# Designing a minibinder against a DUF3298 protein

The target is a DUF3298 domain-containing protein from Xanthomonadaceae.

Target sequence: MWLPGRGEMLTAERLVPSAEGWQVVARQVAEQLAASAQVRAIDGALSPQERKSLLDSALRMIDEGTGPDPANFAQFEPVPAPDGRIAALRFVFPPYQVGPYADGVQYAQVPAATLLPYVAGEYQALFVQ

Starting binder: NNLSKEEKKIYKDFAEKLYKIIKDVLEGKGPTLDEGLAEALKVYEDFVKKYPGFKNLAEGHKHTIEVAQKRKDPDLLILYHLELKRLIHYLN

The two are predicted to dock like this:
Amino acid sequence: MWLPGRGEMLTAERLVPSAEGWQVVARQVAEQLAASAQVRAIDGALSPQERKSLLDSALRMIDEGTGPDPANFAQFEPVPAPDGRIAALRFVFPPYQVGPYADGVQYAQVPAATLLPYVAGEYQALFVQ
Amino acid sequence: NNLSKEEKKIYKDFAEKLYKIIKDVLEGKGPTLDEGLAEALKVYEDFVKKYPGFKNLAEGHKHTIEVAQKRKDPDLLILYHLELKRLIHYLN
């Protein structure tokens, strides 16, 4: 994420320097992506057994693509509050990380309140408090 | 996409060829994973050569096949063959 006011590229590791923080982020992201996969599995072109197979495979890809390693969350962007501070981070998942090409780029948001306990001190002022 | 009736038939035939290849790999009915993905890539290459106007619409298939060749991920193949079944359904 580019920080124009600081003239710097902010990486996931520098923003959240703790393993505990990434476990919290990964859990919330995986839950959002899983909910989306459940909705997409509702498809009249597929039998009930095929819908279950699609969902099971999608959930396994989500689990593999959202392990609590900051490398899995390298692409993110700010969701601004009206005052210009960060209200949430929107994580960006390219095709094949958490689903097939046809699902396109996928997204999940983590609110500032969830992130702040794990955000490095020098970056906490960027977020809504 | 606003495909004509003829364009839908052309694209559906392509998708059906891919579907059979990937399904046969997943069911263990002849081709190995490597053999099936090489055949699928050949089907893609022949298709865009014959129908250059479909290249942009079909490029996702090339990308999926190439990623599958590299990762050999069974969940990717399961998802892809079900996506092909969905595509065939909607190209009636």

All structures and outcomes here are computed predictions, and none comes from an experiment.

## Side chains on binder helices 3 and 4

Q: In the first round, what does the mutation L82V do?

A: It ranks far lower than the starting design. Binder L82, on helix 4, rests against the target's E50, S53 and L54, while the variant has no reliably predicted placement. Valine may be too short to cover this patch, so leucine stays.

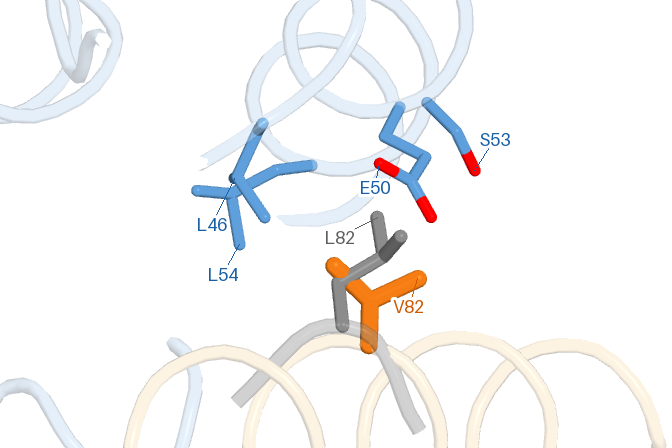
L82V beside target L46, E50, S53 and L54, with the old side chain in gray, the new one in orange and target residues in blue. Throughout, dashed lines are the polar contacts of just the one model drawn; the text follows the consensus of the predictions, so the two can differ.

Q: How does E83S, one position along, fare?

A: It ranks lower and is dropped. Binder E83 touches target P100 and A102, though it also lies near the like-charged D103. Serine removes that charge, but the predicted complex becomes uncertain, suggesting that the longer side chain's contacts are useful.

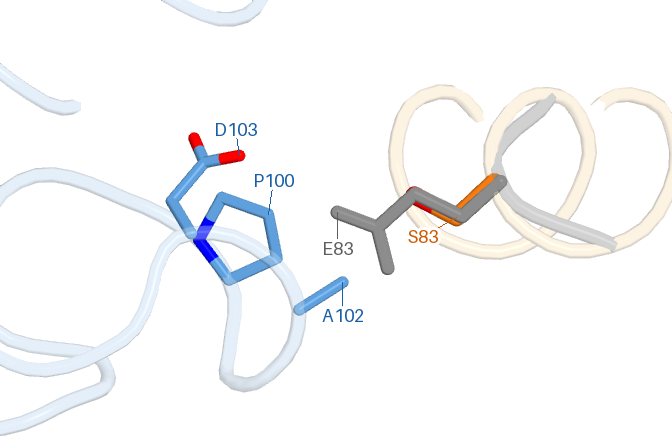
E83S with target P100, A102 and D103.

Q: What happens with V67P in helix 3?

A: The design ranks lower, so valine is retained. Binder V67 leans on target Y96, and with proline the model cannot place the binder dependably. Proline lacks a backbone hydrogen-bond donor and probably distorts the helix facing that tyrosine.

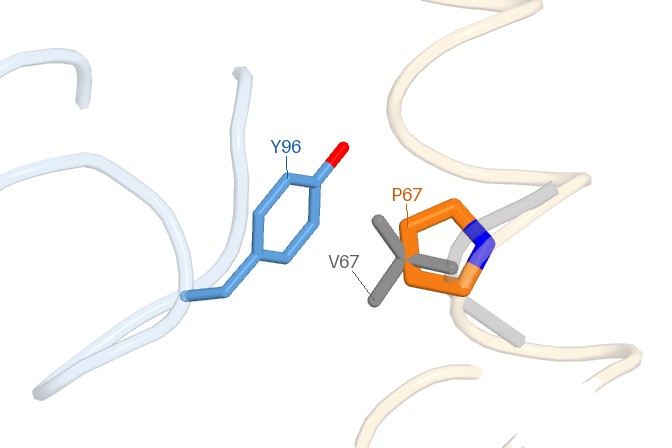
V67P with target Y96.

Q: What about H63T, a turn earlier?

A: This one ranks higher and becomes the best design so far. Binder H63 touches target Y96 and Y101, whereas threonine touches only Y96. A compact side chain may sit more comfortably here, although the contacts alone do not explain the gain.

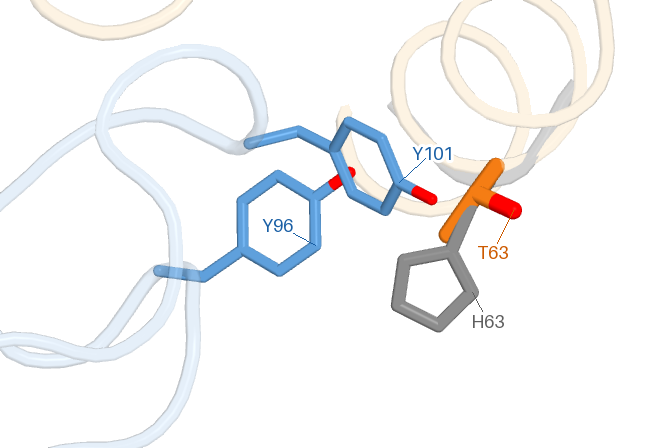
H63T with target Y96 and Y101.

## Around the target's R60 and E64

Q: What comes of T63A/D75A?

A: The pair ranks far lower than the best design so far and is discarded. Binder D75, on helix 4, hydrogen-bonds to target S57 and forms a salt bridge with R60, while T63 meets Y96. Alanines cannot supply those polar interactions and offer less surface. No trustworthy arrangement emerges, and either mutation could be responsible.

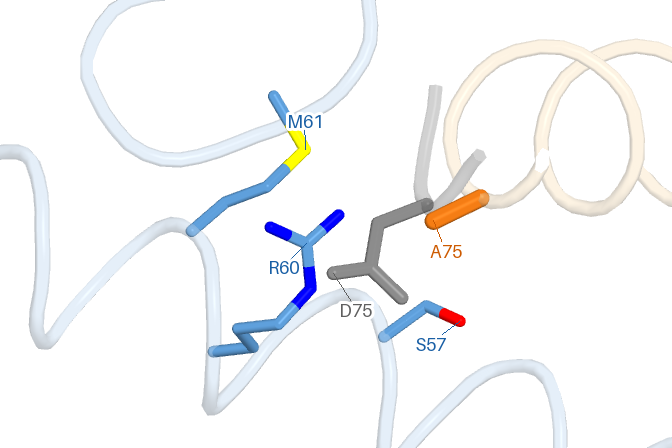
D75A with target S57, R60 and M61.

Q: And D75T/L82F?

A: Together they rank higher, and both are carried forward. Binder T75 still touches target S57 and R60, giving up the hydrogen bond and salt bridge but escaping the like charge of E64. Binder F82 keeps leucine's partners and also reaches target L46, while binder L79 loses touch with target L54. Less repulsion and broader nonpolar coverage are both plausible, but this round cannot separate them.

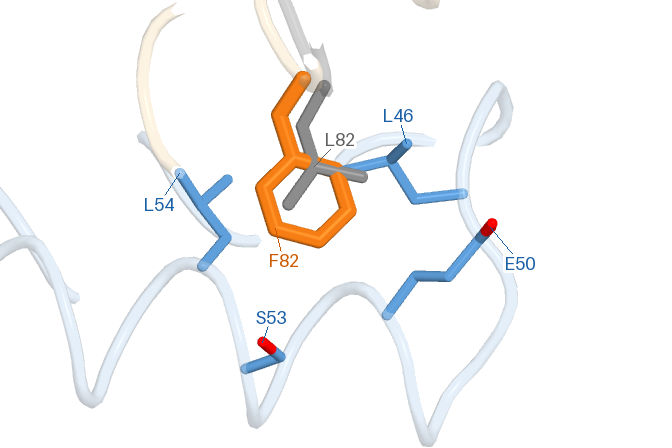
L82F with target L46, E50, S53 and L54.

Q: Where does K12R/D73N land?

A: It ranks higher, making it the new best design so far. Binder position 12, on helix 1, has no lasting target contact with either residue. In the loop before helix 4, D73 sits near the target's negative E64, and neutral N73 hydrogen-bonds to it instead. Binder T75 also gains contact with target M61. Trading repulsion for a hydrogen bond is an appealing explanation, though K12R may contribute.

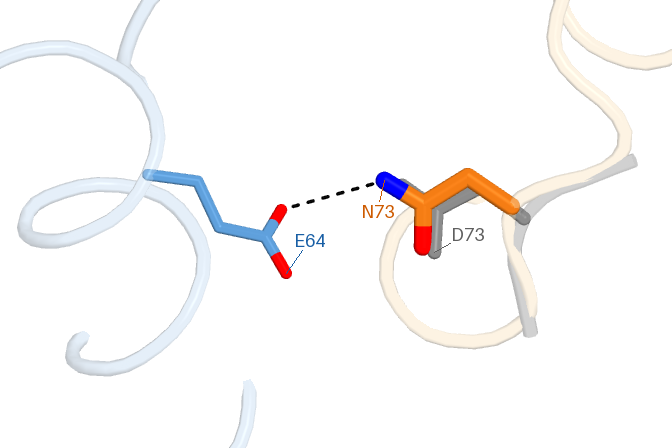
D73N with target E64.

## Along helix 4 and the neighbouring helix 3

Q: What is the effect of H89L, near the end of helix 4?

A: It ranks lower, and histidine remains. Binder H89 lies against target A45, which leucine only grazes, and binder K85 loses its close packing with target E50. The ring's shape seems to suit this edge better than a more hydrophobic, branched side chain.

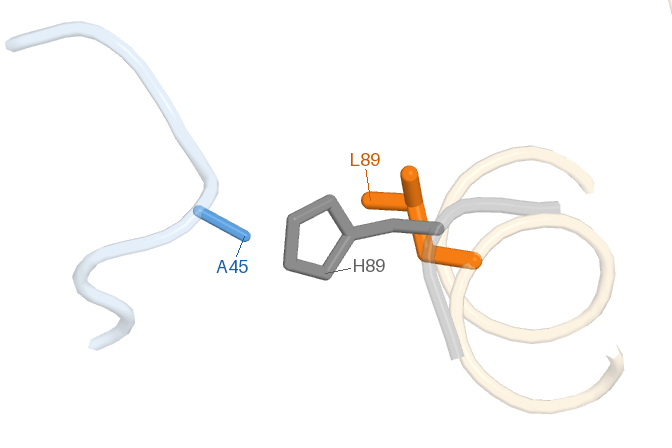
H89L with target A45.

Q: How does L76E/E83G compare?

A: It ranks far lower, and neither mutation is kept. Binder L76 nestles among target M61, Y96 and P100, and binder E83 touches P100 and A102. The variant's position on the target is unresolved. Glutamate would put a charge in a largely nonpolar site, while glycine removes a side chain and tends to loosen helices; either could be costly.

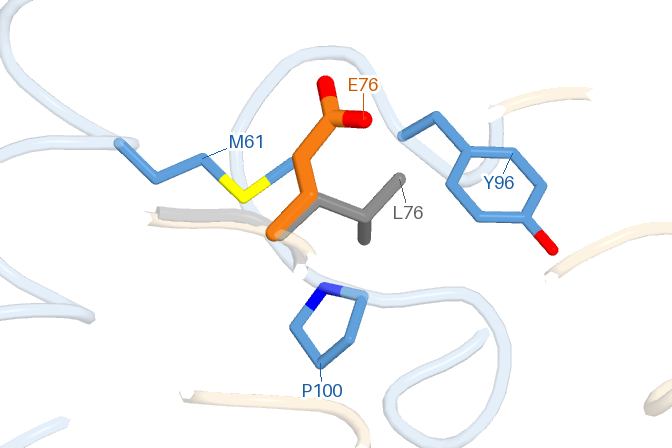
L76E with target M61, Y96 and P100.

Q: What follows from G60F/T75W?

A: The result ranks far lower and is set aside. Binder G60, on helix 3, just brushes target Y96 and Y101, whereas phenylalanine settles against Y101. Binder W75 keeps contact with target S57 and R60, loses M61 and hydrogen-bonds to E64. Elsewhere, binder L79 regains target L54, but binder T63 loses a hydrogen bond to Y96. One or both rings may disturb the fit, despite the new contacts.

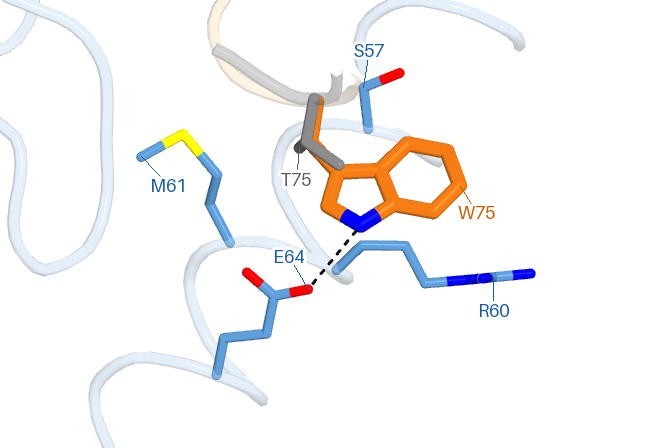
T75W with target S57, R60, M61 and E64.

Q: What does L79Y do in the middle of helix 4?

A: It ranks far lower, so leucine stays. Binder L79 fits among target S57, A58, M61 and P100. With tyrosine there is no dependable prediction of the complex, perhaps because a rigid, hydroxyl-bearing ring cannot fit this snug site.

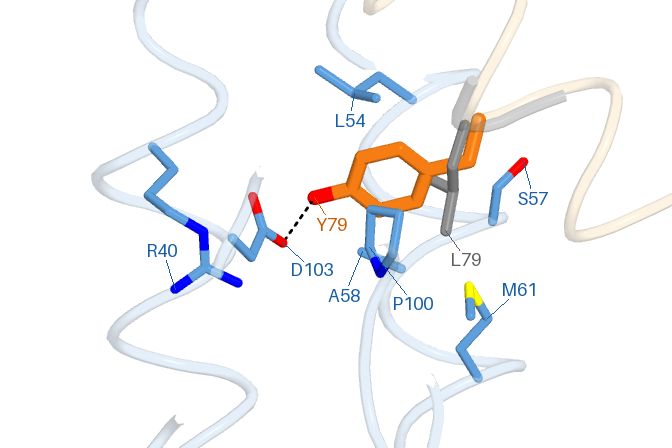
L79Y with target R40, L54, S57, A58, M61, P100 and D103.

Q: How does A68L, on helix 3, turn out?

A: It ranks higher and joins the best design so far. Neither residue makes sustained contact with the target, but other contacts shift. Binder T64 gains packing against target Y96, and T75 a hydrogen bond to target E64. Meanwhile, binder T63 loses its hydrogen bond to Y96, and R71 its packing there. Leucine may adjust how the binder's helices sit together, an indirect effect the contacts cannot confirm.

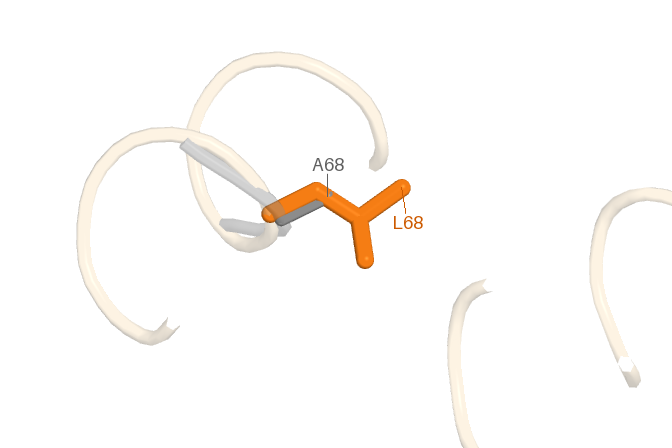
A68L, with no target residue close enough to be drawn.

Q: What about L79F/E83K?

A: This combination ranks far lower and is not adopted. Binder L79 meets target S57, A58, M61 and P100, and E83 touches A102, but the variant cannot be positioned with any certainty. Phenylalanine may crowd the site as tyrosine seems to, though the charge reversal at 83 could also matter.

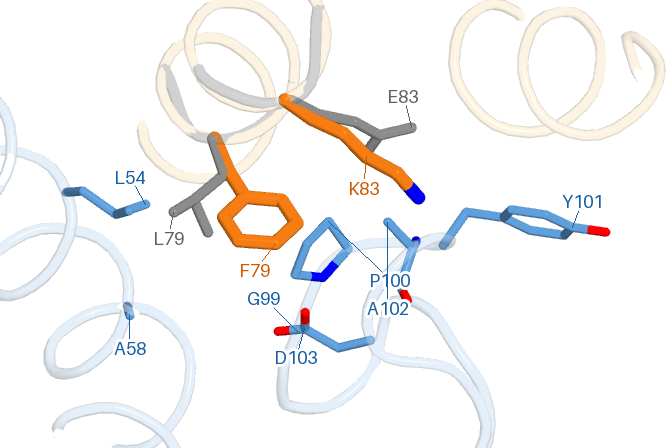
L79F/E83K laid onto the earlier design's pose, with target L54, A58, G99, P100, Y101, A102 and D103.

Q: And L79I on its own?

A: Isoleucine ranks lower, leaving leucine in place. It keeps target S57, M61 and P100 but exchanges A58 for L54. Binder E83 shifts from target A102 toward P100 and the like-charged D103, and binder T64 loses its packing against Y96. Since the two side chains are the same size, the site appears sensitive to shape too.

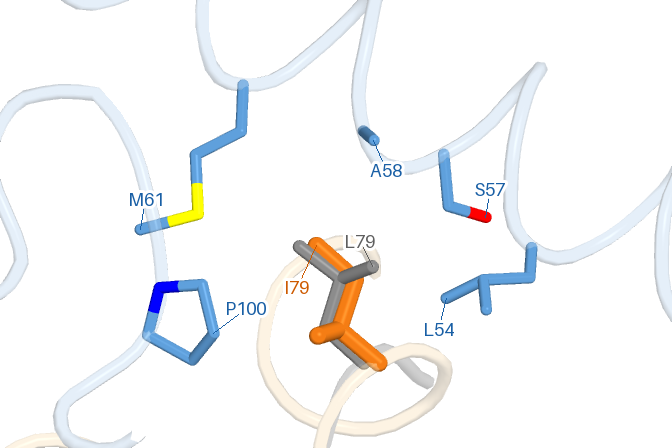
L79I with target L54, S57, A58, M61 and P100.

## The target's D43–L54 stretch and Y96

Q: What does F82Y change?

A: The design ranks about the same, and phenylalanine is retained. Both rings cover target L46, E50, S53 and L54, and tyrosine adds a hydrogen bond to S53. That bond may only repay the cost of taking the hydroxyl away from water.

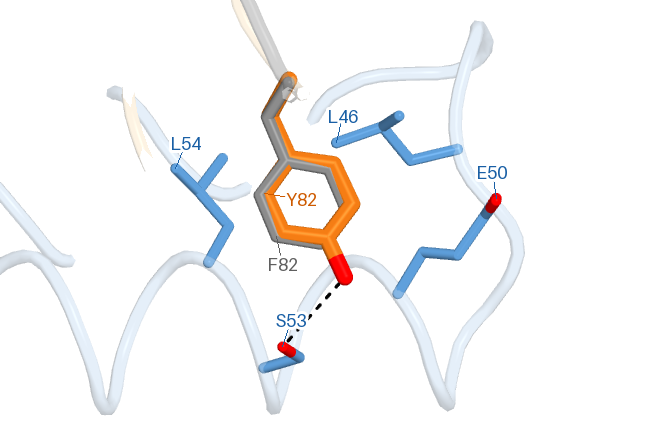
F82Y with target L46, E50, S53 and L54.

Q: How does R86W, a turn further along helix 4, fare?

A: It ranks far lower and is rejected. Binder R86 lies along target D43 and L46 and forms a salt bridge with D43. The tryptophan variant has no reliable placement, which could reflect the lost charge pairing, the ring's bulk or both.

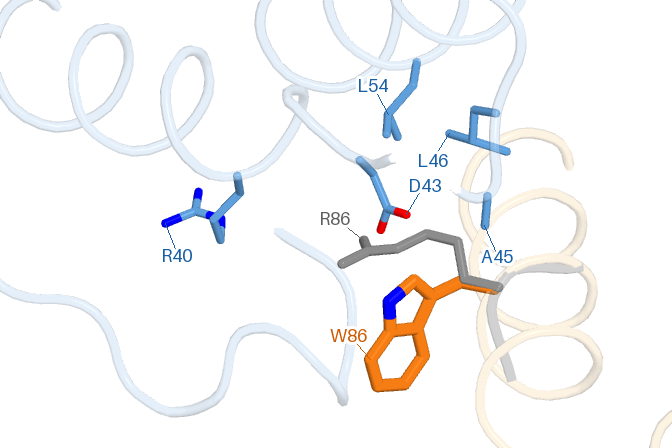
R86W laid onto the earlier design's pose, with target R40, D43, A45, L46 and L54.

Q: What happens with T63A/N73W?

A: The pair ranks lower, so neither is carried forward. Binder A63 touches target Y101 instead of Y96. Binder W73 keeps the hydrogen bond to target E64 and adds contact with M61 and Y96, while binder E59 gains a hydrogen bond to Y101. However, binder T64 loses its packing against Y96, R71 its hydrogen bond to Y96's backbone, and T75 its hydrogen bond to E64. These losses may outweigh the gains, and neither mutation can be singled out.

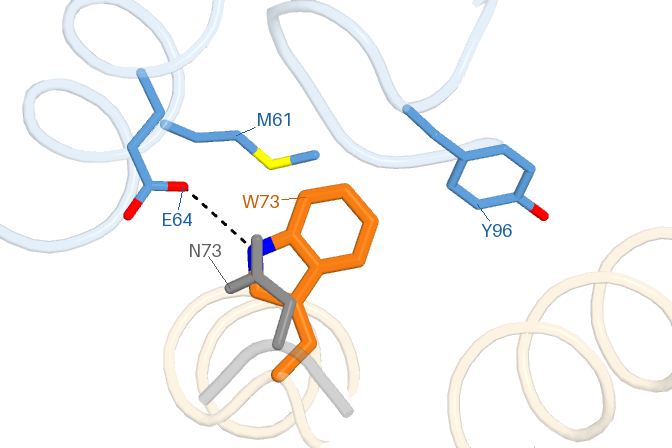
N73W with target M61, E64 and Y96.

Q: What is the outcome of T64V on helix 3?

A: It ranks far lower, and threonine stays. Binder T64 rests against target Y96 and hydrogen-bonds to it through both backbone and side chain. Valine has nearly the same shape but no hydroxyl, and the predicted complex becomes unreliable, pointing to the side-chain hydrogen bond as important.

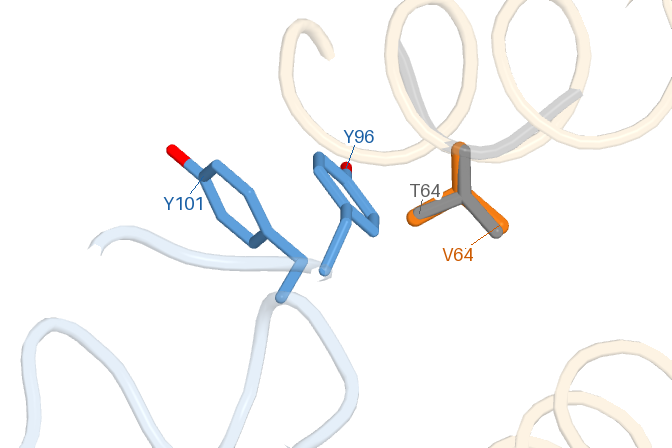
T64V laid onto the earlier design's pose, with target Y96 and Y101.

## What this target wants from a binder

The best design overall carries K12R/H63T/A68L/D73N/D75T/L82F. It ranks far higher than the start, and its interface is predicted with confidence.

Final binder: NNLSKEEKKIYRDFAEKLYKIIKDVLEGKGPTLDEGLAEALKVYEDFVKKYPGFKNLAEGHKTTIEVLQKRKNPTLLILYHFELKRLIHYLN

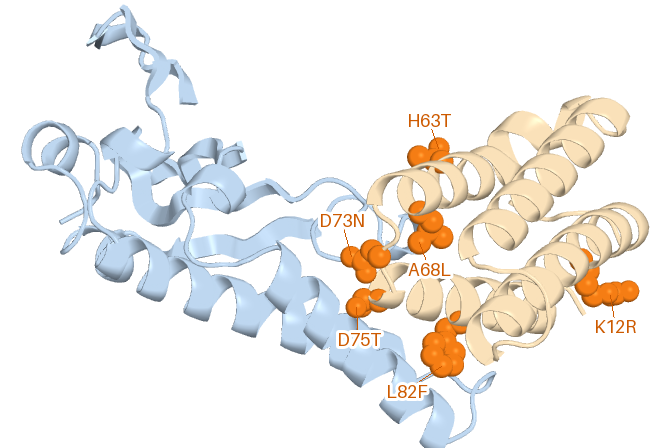
The whole final complex, with the target in pale blue, the binder in pale orange and side chains that differ from the start as orange spheres.

The predictions favor a binder whose helix 3 cradles target Y96, with compact threonine at 63, a hydrogen-bonding threonine at 64, valine at 67 and R71 reaching the tyrosine's backbone. Leucine at 68 appears to help from outside the interface. Near target E64, they favor neutral, polar N73 and T75 over aspartates, although each arrived with another mutation.

On helix 4, they favor leucines at 76 and 79 against target M61 and P100, and phenylalanine or tyrosine at 82 over target L46 and L54. Binder E83 and H89 are preferred to the replacements tried. R86 pairs with target D43, and the unmutated K85 and Y90 add a salt bridge to E50 and a hydrogen bond to D43, respectively.

The predictions argue against valine at 64 or 82, proline at 67, tryptophan at 86, and rings or altered branching at 79. Paired mutations also cast doubt on alanine at 63, a charge at 76, and large rings at 60, 73 or 75. Extra contacts alone do not ensure a higher rank, especially when existing ones around target Y96 are lost.